# Shaping an antibody against ribosome hibernation promoting factor

A helical tyrosine stands out in this site on bacterial ribosome hibernation promoting factor, among charged and hydrophobic side chains from helices, strands and loops. The binder is an antibody Fv. All structures and binding changes here are computed predictions, unconfirmed by measurement.

Target: MKFQVIGKNIKLTDAIKGHLDNKINKIFPNADESTGVRISLCVKKNRHIADVTIKTNGVTLHACDETEDLYTSMDGVLKKIEKHLKKHKARAQDLKIKSGFEIKKMSAD

Starting Fv: VH: QVQLVQSGAEVKKPGSSVKVSCKASGYTFTDHAMHWVRQAPGQGLEWIGWIDTEQDYSEYNEKFKGKATITADESTNTAYMELSSLRSEDTAVYYCARDNDGSGLDYWGQGTLVTVSS VL: DIQMTQSPSTLSASVGDRVTITCRSSQSLRNRFGNNRLEWYQQKPGKAPKLLIYKASNLQSGVPARFSGSGSGTEFTLTISSLQPDDFATYYCFQFLSLTGTFGQGTKVEVK

Predicted complex (target, then binder):
Amino acid sequence: MKFQVIGKNIKLTDAIKGHLDNKINKIFPNADESTGVRISLCVKKNRHIADVTIKTNGVTLHACDETEDLYTSMDGVLKKIEKHLKKHKARAQDLKIKSGFEIKKMSAD
Amino acid sequence: QVQLVQSGAEVKKPGSSVKVSCKASGYTFTDHAMHWVRQAPGQGLEWIGWIDTEQDYSEYNEKFKGKATITADESTNTAYMELSSLRSEDTAVYYCARDNDGSGLDYWGQGTLVTVSS
Amino acid sequence: DIQMTQSPSTLSASVGDRVTITCRSSQSLRNRFGNNRLEWYQQKPGKAPKLLIYKASNLQSGVPARFSGSGSGTEFTLTISSLQPDDFATYYCFQFLSLTGTFGQGTKVEVK
């Protein structure tokens, strides 16, 4: 997994990077080198913006969240990614059932 | 010179609470997370939790969730750890320790003895 | 939770001896950034712990060069190349991989 965190107007501390790494590992416990994760954190006054782009298995997932608290924004954006991933898996499984082919990349729920 | 000075020893009754302070000096308080660690008499070190002092975010050892509350006041450069519902097994020396941004707990307070007895 | 087991629990040694303390974790301590999130601490009776080694092998400023750390993943070693009188103490390993920490149970190094 390629993992990149970029900060704008914020110190990227070990705590912040560790928090993001921990959460990403829970969402993608078996990701390989073909998965790319890019996280952009930006602070503008009291606006804490977290933006995530994930490219995995030919799919690109995007989410953004903004709150008055950085950790809340980081958790919120990753929850959105998790929901997007679940929706993508469900759709991919439905298409495979219609065509009679099995998806081998990720386990069904 | 970095210094962490903790509040003095306390004697408490079971069921009460205690709030230990840790005043930091010699560095920018919000640049470093603060950890809390305890050591019961004759025992090893036990990690309680930590706080991101800039973002006001804390995490706890599962054993201490609902028992310990870690806070920080950047206006006074002071971290706090409060224990509730004290029991005799909470008798220990309590330490605060500065996190060097992932490069270890490089400065420690002198420790605060909390004794819980009837 | 990540379990941390030190060995031995107690070690008797003489000044000049090479001392080796082992720490084993229940899971890999290597994070995505390539760091082994393991630290070594020294503690003398009545005093706060003192940082010796961070990220498994980096010597903390002001710590004598006779101390070294090695290992990766799940097994780590603290070595004192030639034990000095000041080195009789209790040593702890500490992991902080997922921002929740665990100390090993400690290793007491005492005079033979």

H: and L: mark the heavy and light chains, each numbered sequentially; unprefixed residues belong to the target. Each step is compared with the working design, the best so far, which changes only when swaps are said to be kept.

## Step 1: L:N31Y

L:Asn31 in CDR-L1 only grazes Asp21. What does tyrosine do here?

Result: The swap is predicted to be highly damaging. No reliable binding arrangement emerges; the ring may be too bulky for this part of the loop.

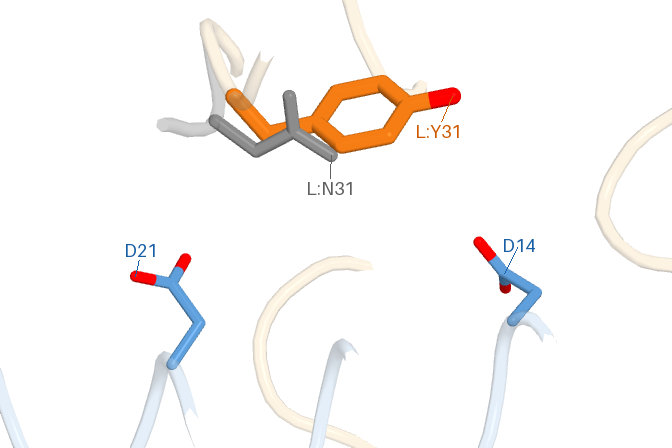
L:N31Y near Asp14 and Asp21, with the old side chain gray, the new one orange and target residues blue. Throughout, dashed lines are the polar contacts of just the one model drawn; the text goes by what most predictions agree on, which may be fewer bonds.

## Step 2: H:D101L

H:Asp101 in CDR-H3 hydrogen-bonds to the backbone of Asp14. How does leucine compare?

Result: It is expected to reduce affinity sharply, and the complex becomes uncertain. Leucine is similar in size but cannot accept a hydrogen bond, a likely cause.

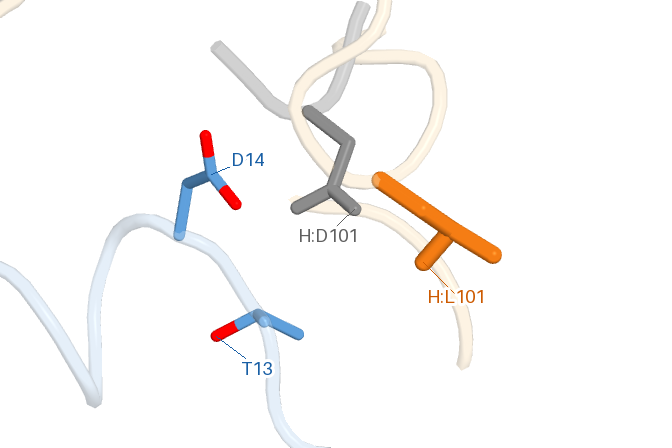
H:D101L beside Thr13 and Asp14.

## Step 3: H:D52N/H:Y57Q

In CDR-H2, H:Asp52 rests against Tyr71 and hydrogen-bonds to it, while H:Tyr57 contacts His19 and Tyr71. What happens with two amides?

Result: The pair is predicted to be severely damaging, with no dependable placement. A charge and a ring disappear together, so neither loss can be singled out.

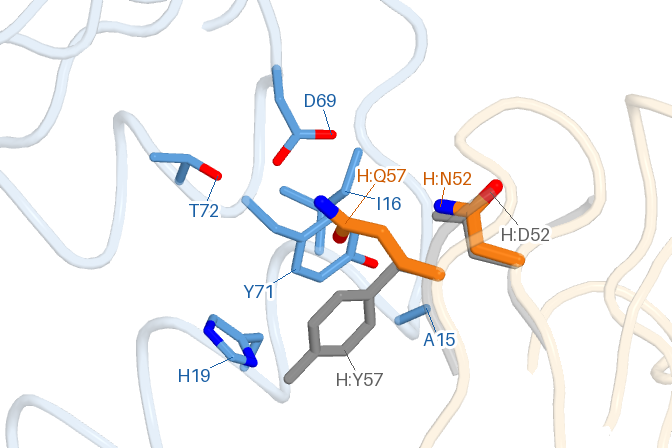
H:D52N/H:Y57Q with His19, Asp69 and Tyr71.

## Step 4: H:D52W/H:Y57F

How do tryptophan and phenylalanine fare in those same two positions against Tyr71?

Result: They are expected to reduce affinity greatly, and docking is unresolved. Tryptophan may crowd Tyr71 while giving up aspartate's hydrogen bond, though the missing hydroxyl at H:57 could also matter.

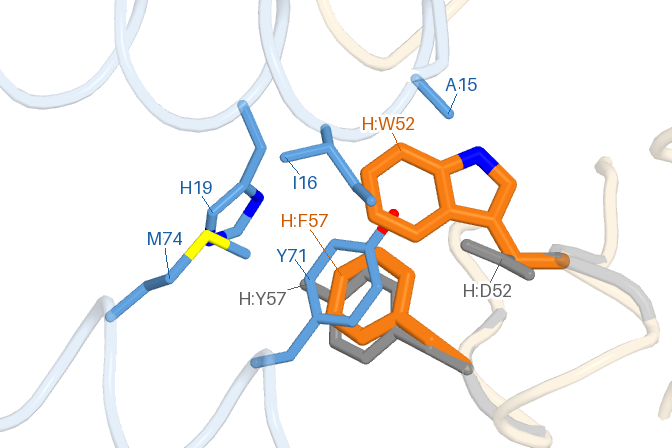
H:D52W/H:Y57F with Ala15, His19 and Tyr71.

## Step 5: L:R37Q

L:Arg37 in CDR-L1 forms a salt bridge with Asp14. What follows from a neutral glutamine?

Result: This is predicted to be very damaging. The Fv finds no convincing position, plausibly because glutamine lacks the charge and reach to pair with Asp14.

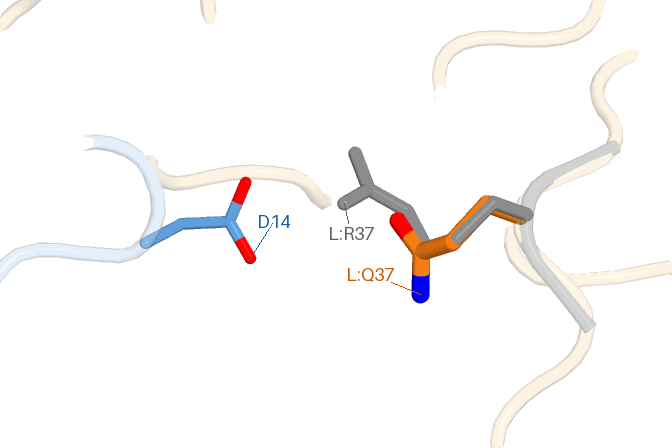
L:R37Q opposite Asp14.

## Step 6: H:D31N/L:N31K

H:Asp31 in CDR-H1 makes a salt bridge with Lys11, and L:Asn31 brushes Asp21. What if the first becomes neutral and the second positive?

Result: Together they are expected to reduce affinity steeply. With no trustworthy complex, there is no evidence that the lysine pairs with Asp21, and either swap could be responsible.

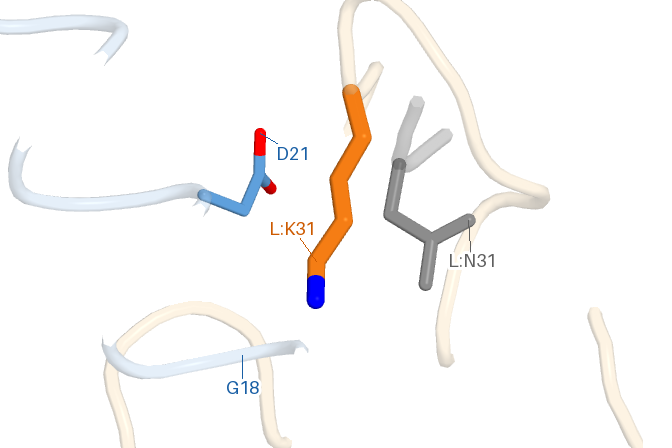
L:N31K near Gly18 and Asp21.

## Step 7: H:Y57T

H:Tyr57 lies against His19 and Tyr71. What does threonine alone do?

Result: The change is predicted to be strongly damaging, leaving the binding mode unclear. Threonine retains a hydroxyl but is probably too short to cover both target rings.

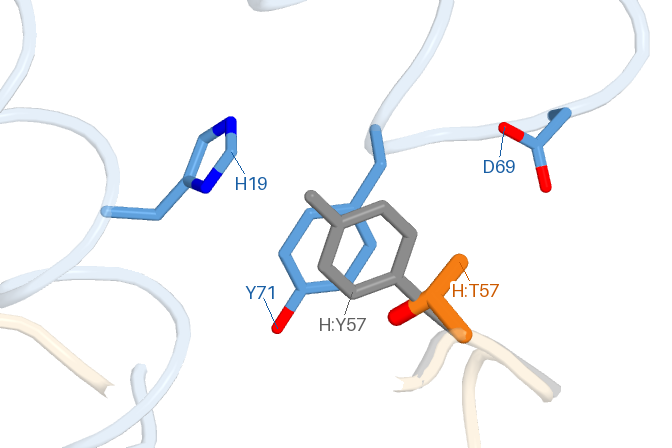
H:Y57T with His19, Asp69 and Tyr71.

## Step 8: L:R30K

L:Arg30 in CDR-L1 has no lasting contact with the target. How does lysine fare?

Result: It is predicted to be tolerated, with little change. Lysine also stays clear of the target and preserves the charge, which probably explains the indifference.

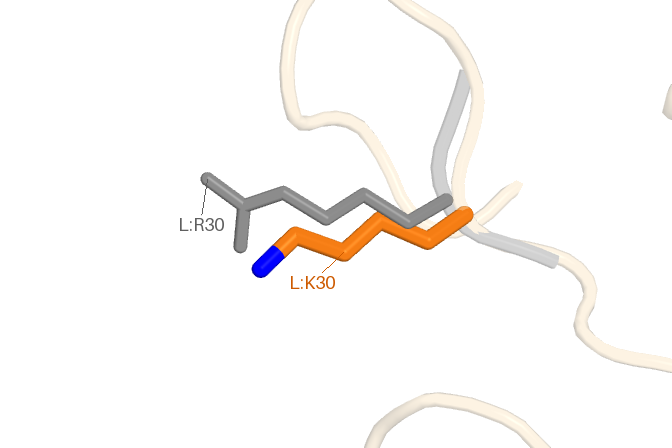
L:R30K, with no target residue close enough to draw.

## Step 9: H:T30D/L:F33Q

H:Thr30 in CDR-H1 makes no regular contact, while L:Phe33 in CDR-L1 leans on Phe3 and Lys17. What do aspartate and glutamine bring?

Result: The combination is expected to reduce affinity drastically and gives no credible complex. Losing the ring is the more obvious suspect, but the added charge cannot be excluded.

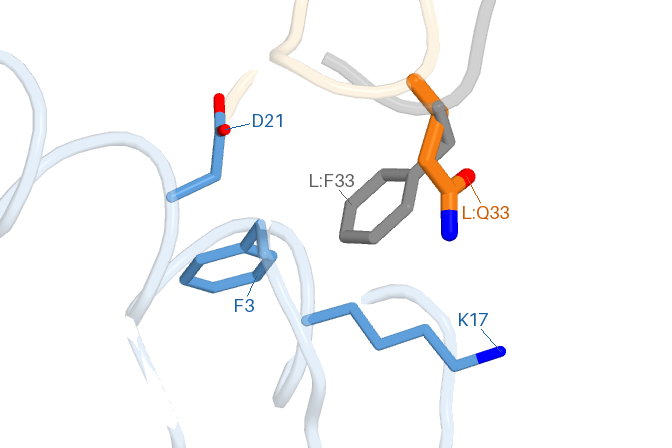
L:F33Q with Phe3, Lys17 and Asp21.

## Step 10: L:F33Y

What does a hydroxyl do on L:Phe33, the ring touching Phe3 and Lys17?

Result: Tyrosine is predicted to be tolerated, about level with the working design, so phenylalanine stays. It holds both contacts, reaches Val5 and hydrogen-bonds to the Lys17 backbone. Elsewhere, L:Ser98 meets Asn22 and H:Asp99 approaches the like-charged Asp14, which may offset the additions.

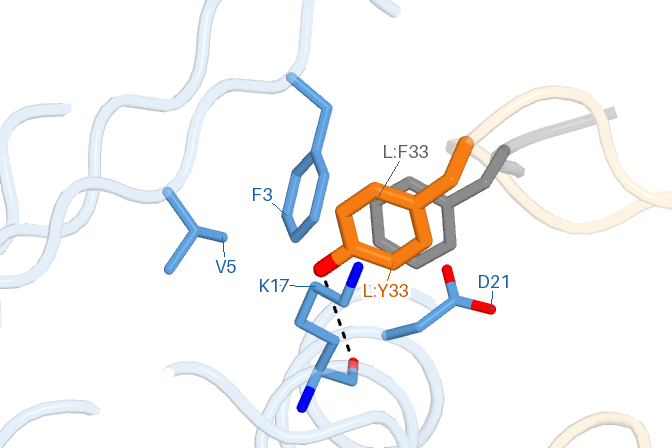
L:F33Y with Phe3, Val5, Lys17 and Asp21.

## Step 11: H:T30N

H:Thr30 lacks a consistent target partner. What difference does asparagine make?

Result: Affinity is expected to remain much the same. Asparagine finds no partner either, suggesting room for a small neutral substitute.

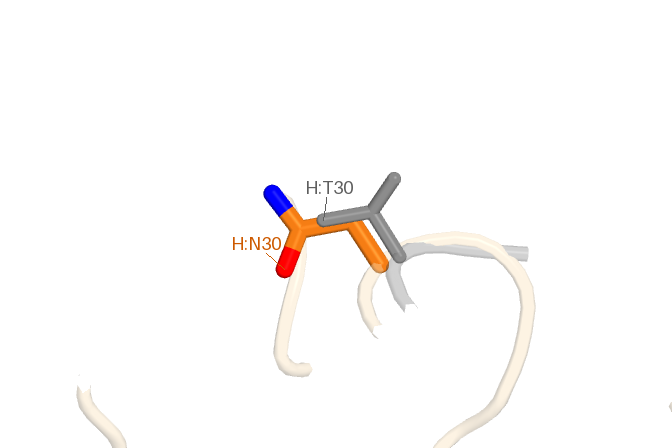
H:T30N, with no target residue within drawing range.

## Step 12: H:D101P

How does proline serve in place of H:Asp101, which hydrogen-bonds to the Asp14 backbone?

Result: It is predicted to be deeply damaging, and the pose is left in doubt. Like leucine, proline offers no side-chain acceptor, and it may also distort CDR-H3.

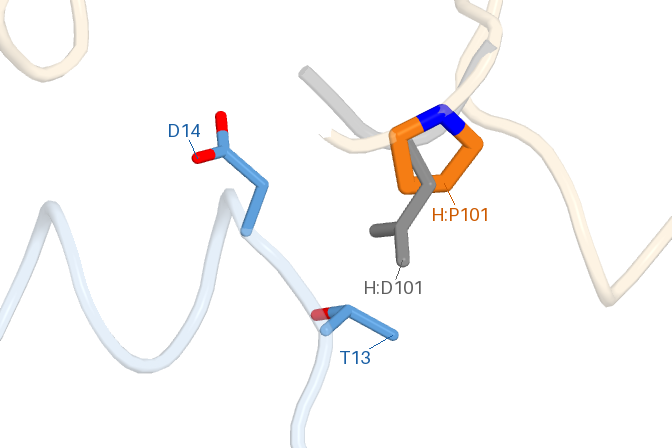
H:D101P beside Thr13 and Asp14.

## Step 13: H:D31W

H:Asp31 pairs with Lys11. What happens when tryptophan faces that lysine?

Result: The swap is expected to reduce affinity, though less severely than the earlier losses. The ring only skims Lys11, and a new contact between L:Ser98 and Asn22 apparently fails to repay the lost charge attraction.

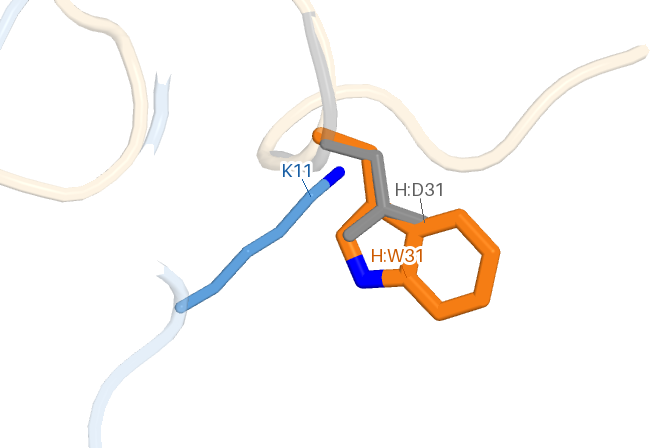
H:D31W next to Lys11.

## Step 14: L:R37H

What does histidine make of the salt bridge between L:Arg37 and Asp14?

Result: The outcome is predicted to be highly damaging, without a well-defined complex. Histidine is shorter and mostly uncharged at neutral pH, so it probably shares glutamine's shortcomings.

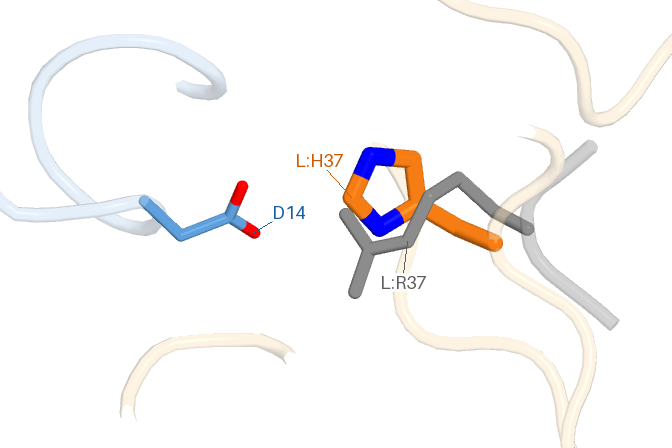
L:R37H opposite Asp14.

## Step 15: L:F33M

L:Phe33 sits against Phe3 and Lys17. How does a flexible hydrophobic chain compare?

Result: Methionine is expected to reduce affinity dramatically, and no firm placement appears. Since tyrosine is tolerated, the position seems to need a flat aromatic ring beyond mere hydrophobicity.

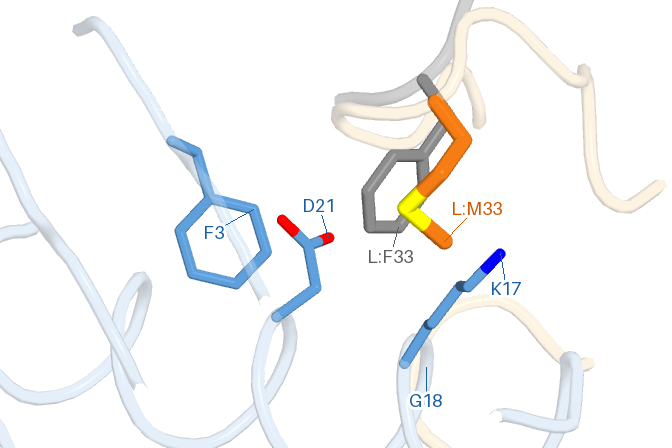
L:F33M with Phe3, Lys17, Gly18 and Asp21.

## Step 16: H:Q55Y/L:N35E

H:Gln55 in CDR-H2 touches Leu70 and Tyr71, while L:Asn35 in CDR-L1 has no stable contact. What do tyrosine and glutamate do?

Result: The pair is predicted to be advantageous, and both swaps are kept. H:Tyr55 meets the same two residues, perhaps more broadly, and L:Leu99 gains Asn22. L:Glu35 lands near the like-charged Asp14, which does not explain a benefit. Neither swap can be credited alone.

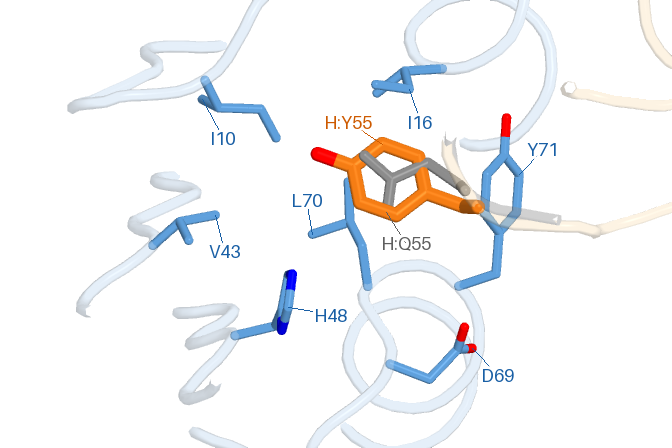
H:Q55Y with Val43, His48, Leu70 and Tyr71.

## Step 17: H:Y55R

H:Tyr55 now rests on Leu70 and Tyr71. How does arginine compare?

Result: It is expected to enhance affinity and is kept. H:Arg55 retains both contacts and hydrogen-bonds to His48, so its long stem and polar tip probably suit this mixed surface. L:Arg32 also settles against Asp21. The gain comes despite loss of the salt bridge between H:Asp31 and Lys11.

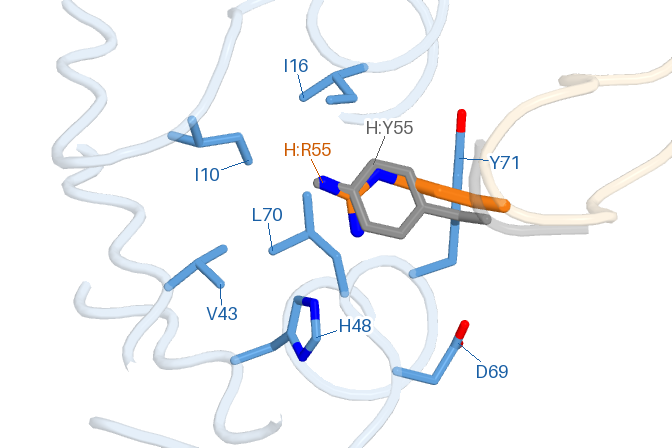
H:Y55R with His48, Asp69, Leu70 and Tyr71.

## Step 18: L:R32L

L:Arg32 in CDR-L1 contacts Met1, Phe3 and Asp21, with a hydrogen bond to Asn25 and a backbone hydrogen bond to Asp21. What does leucine do?

Result: The swap is predicted to be advantageous and is kept. L:Leu32 preserves the three contacts and the backbone bond, and nestles against Ile24 and Asn25. A compact hydrophobe likely fits this largely nonpolar patch well enough to outweigh the lost Asn25 hydrogen bond. Elsewhere, H:Tyr57 gains a hydrogen bond to His19, while L:Ser98 loses one to Asn22.

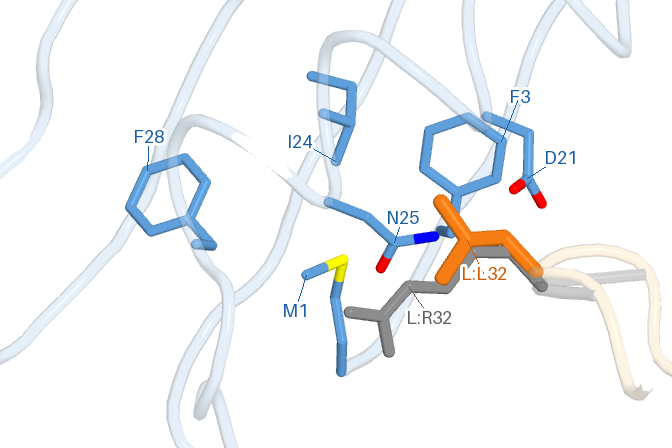
L:R32L with Met1, Phe3, Asp21, Ile24 and Asn25.

## The resulting Fv

The best design overall carries H:Q55R/L:R32L/L:N35E. It is expected to enhance affinity greatly over the start, and its interface is modelled with confidence.

Final Fv: VH: QVQLVQSGAEVKKPGSSVKVSCKASGYTFTDHAMHWVRQAPGQGLEWIGWIDTERDYSEYNEKFKGKATITADESTNTAYMELSSLRSEDTAVYYCARDNDGSGLDYWGQGTLVTVSS VL: DIQMTQSPSTLSASVGDRVTITCRSSQSLRNLFGENRLEWYQQKPGKAPKLLIYKASNLQSGVPARFSGSGSGTEFTLTISSLQPDDFATYYCFQFLSLTGTFGQGTKVEVK

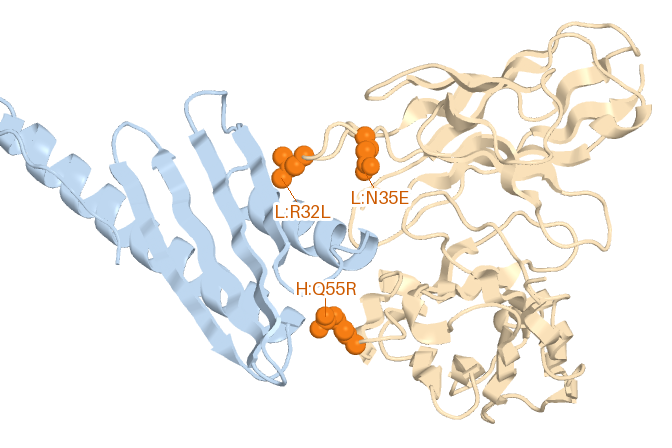
The whole final complex, with the target pale blue, the binder pale orange and side chains that differ from the start as orange spheres.

## What does this target want from a binder?

At Asp14, the predictions favor a long positive side chain, L:Arg37, together with an acceptor for the target's backbone, H:Asp101. Around Tyr71, they favor a large ring at H:57 that also reaches His19, and arginine at H:55 spanning Leu70 and His48. H:Asp52 supplies a hydrogen bond here, though it is never varied alone.

Near Phe3, they favor leucine at L:32 and phenylalanine or tyrosine at L:33. H:Trp50 against Ala15, and L:Ser98 and L:Leu99 along Gly18, His19 and Asn22, complete the interface but are untested.

The predictions argue against shorter, uncharged residues at L:37, nonpolar ones at H:101, removing the rings at H:57 or L:33, and bulky aromatics at position 31 of either chain. Position 30 in both chains accepts the conservative swaps tried. The Lys11 salt bridge appears dispensable once H:Arg55 is present, and L:Glu35, close to a like charge, has no demonstrated benefit of its own.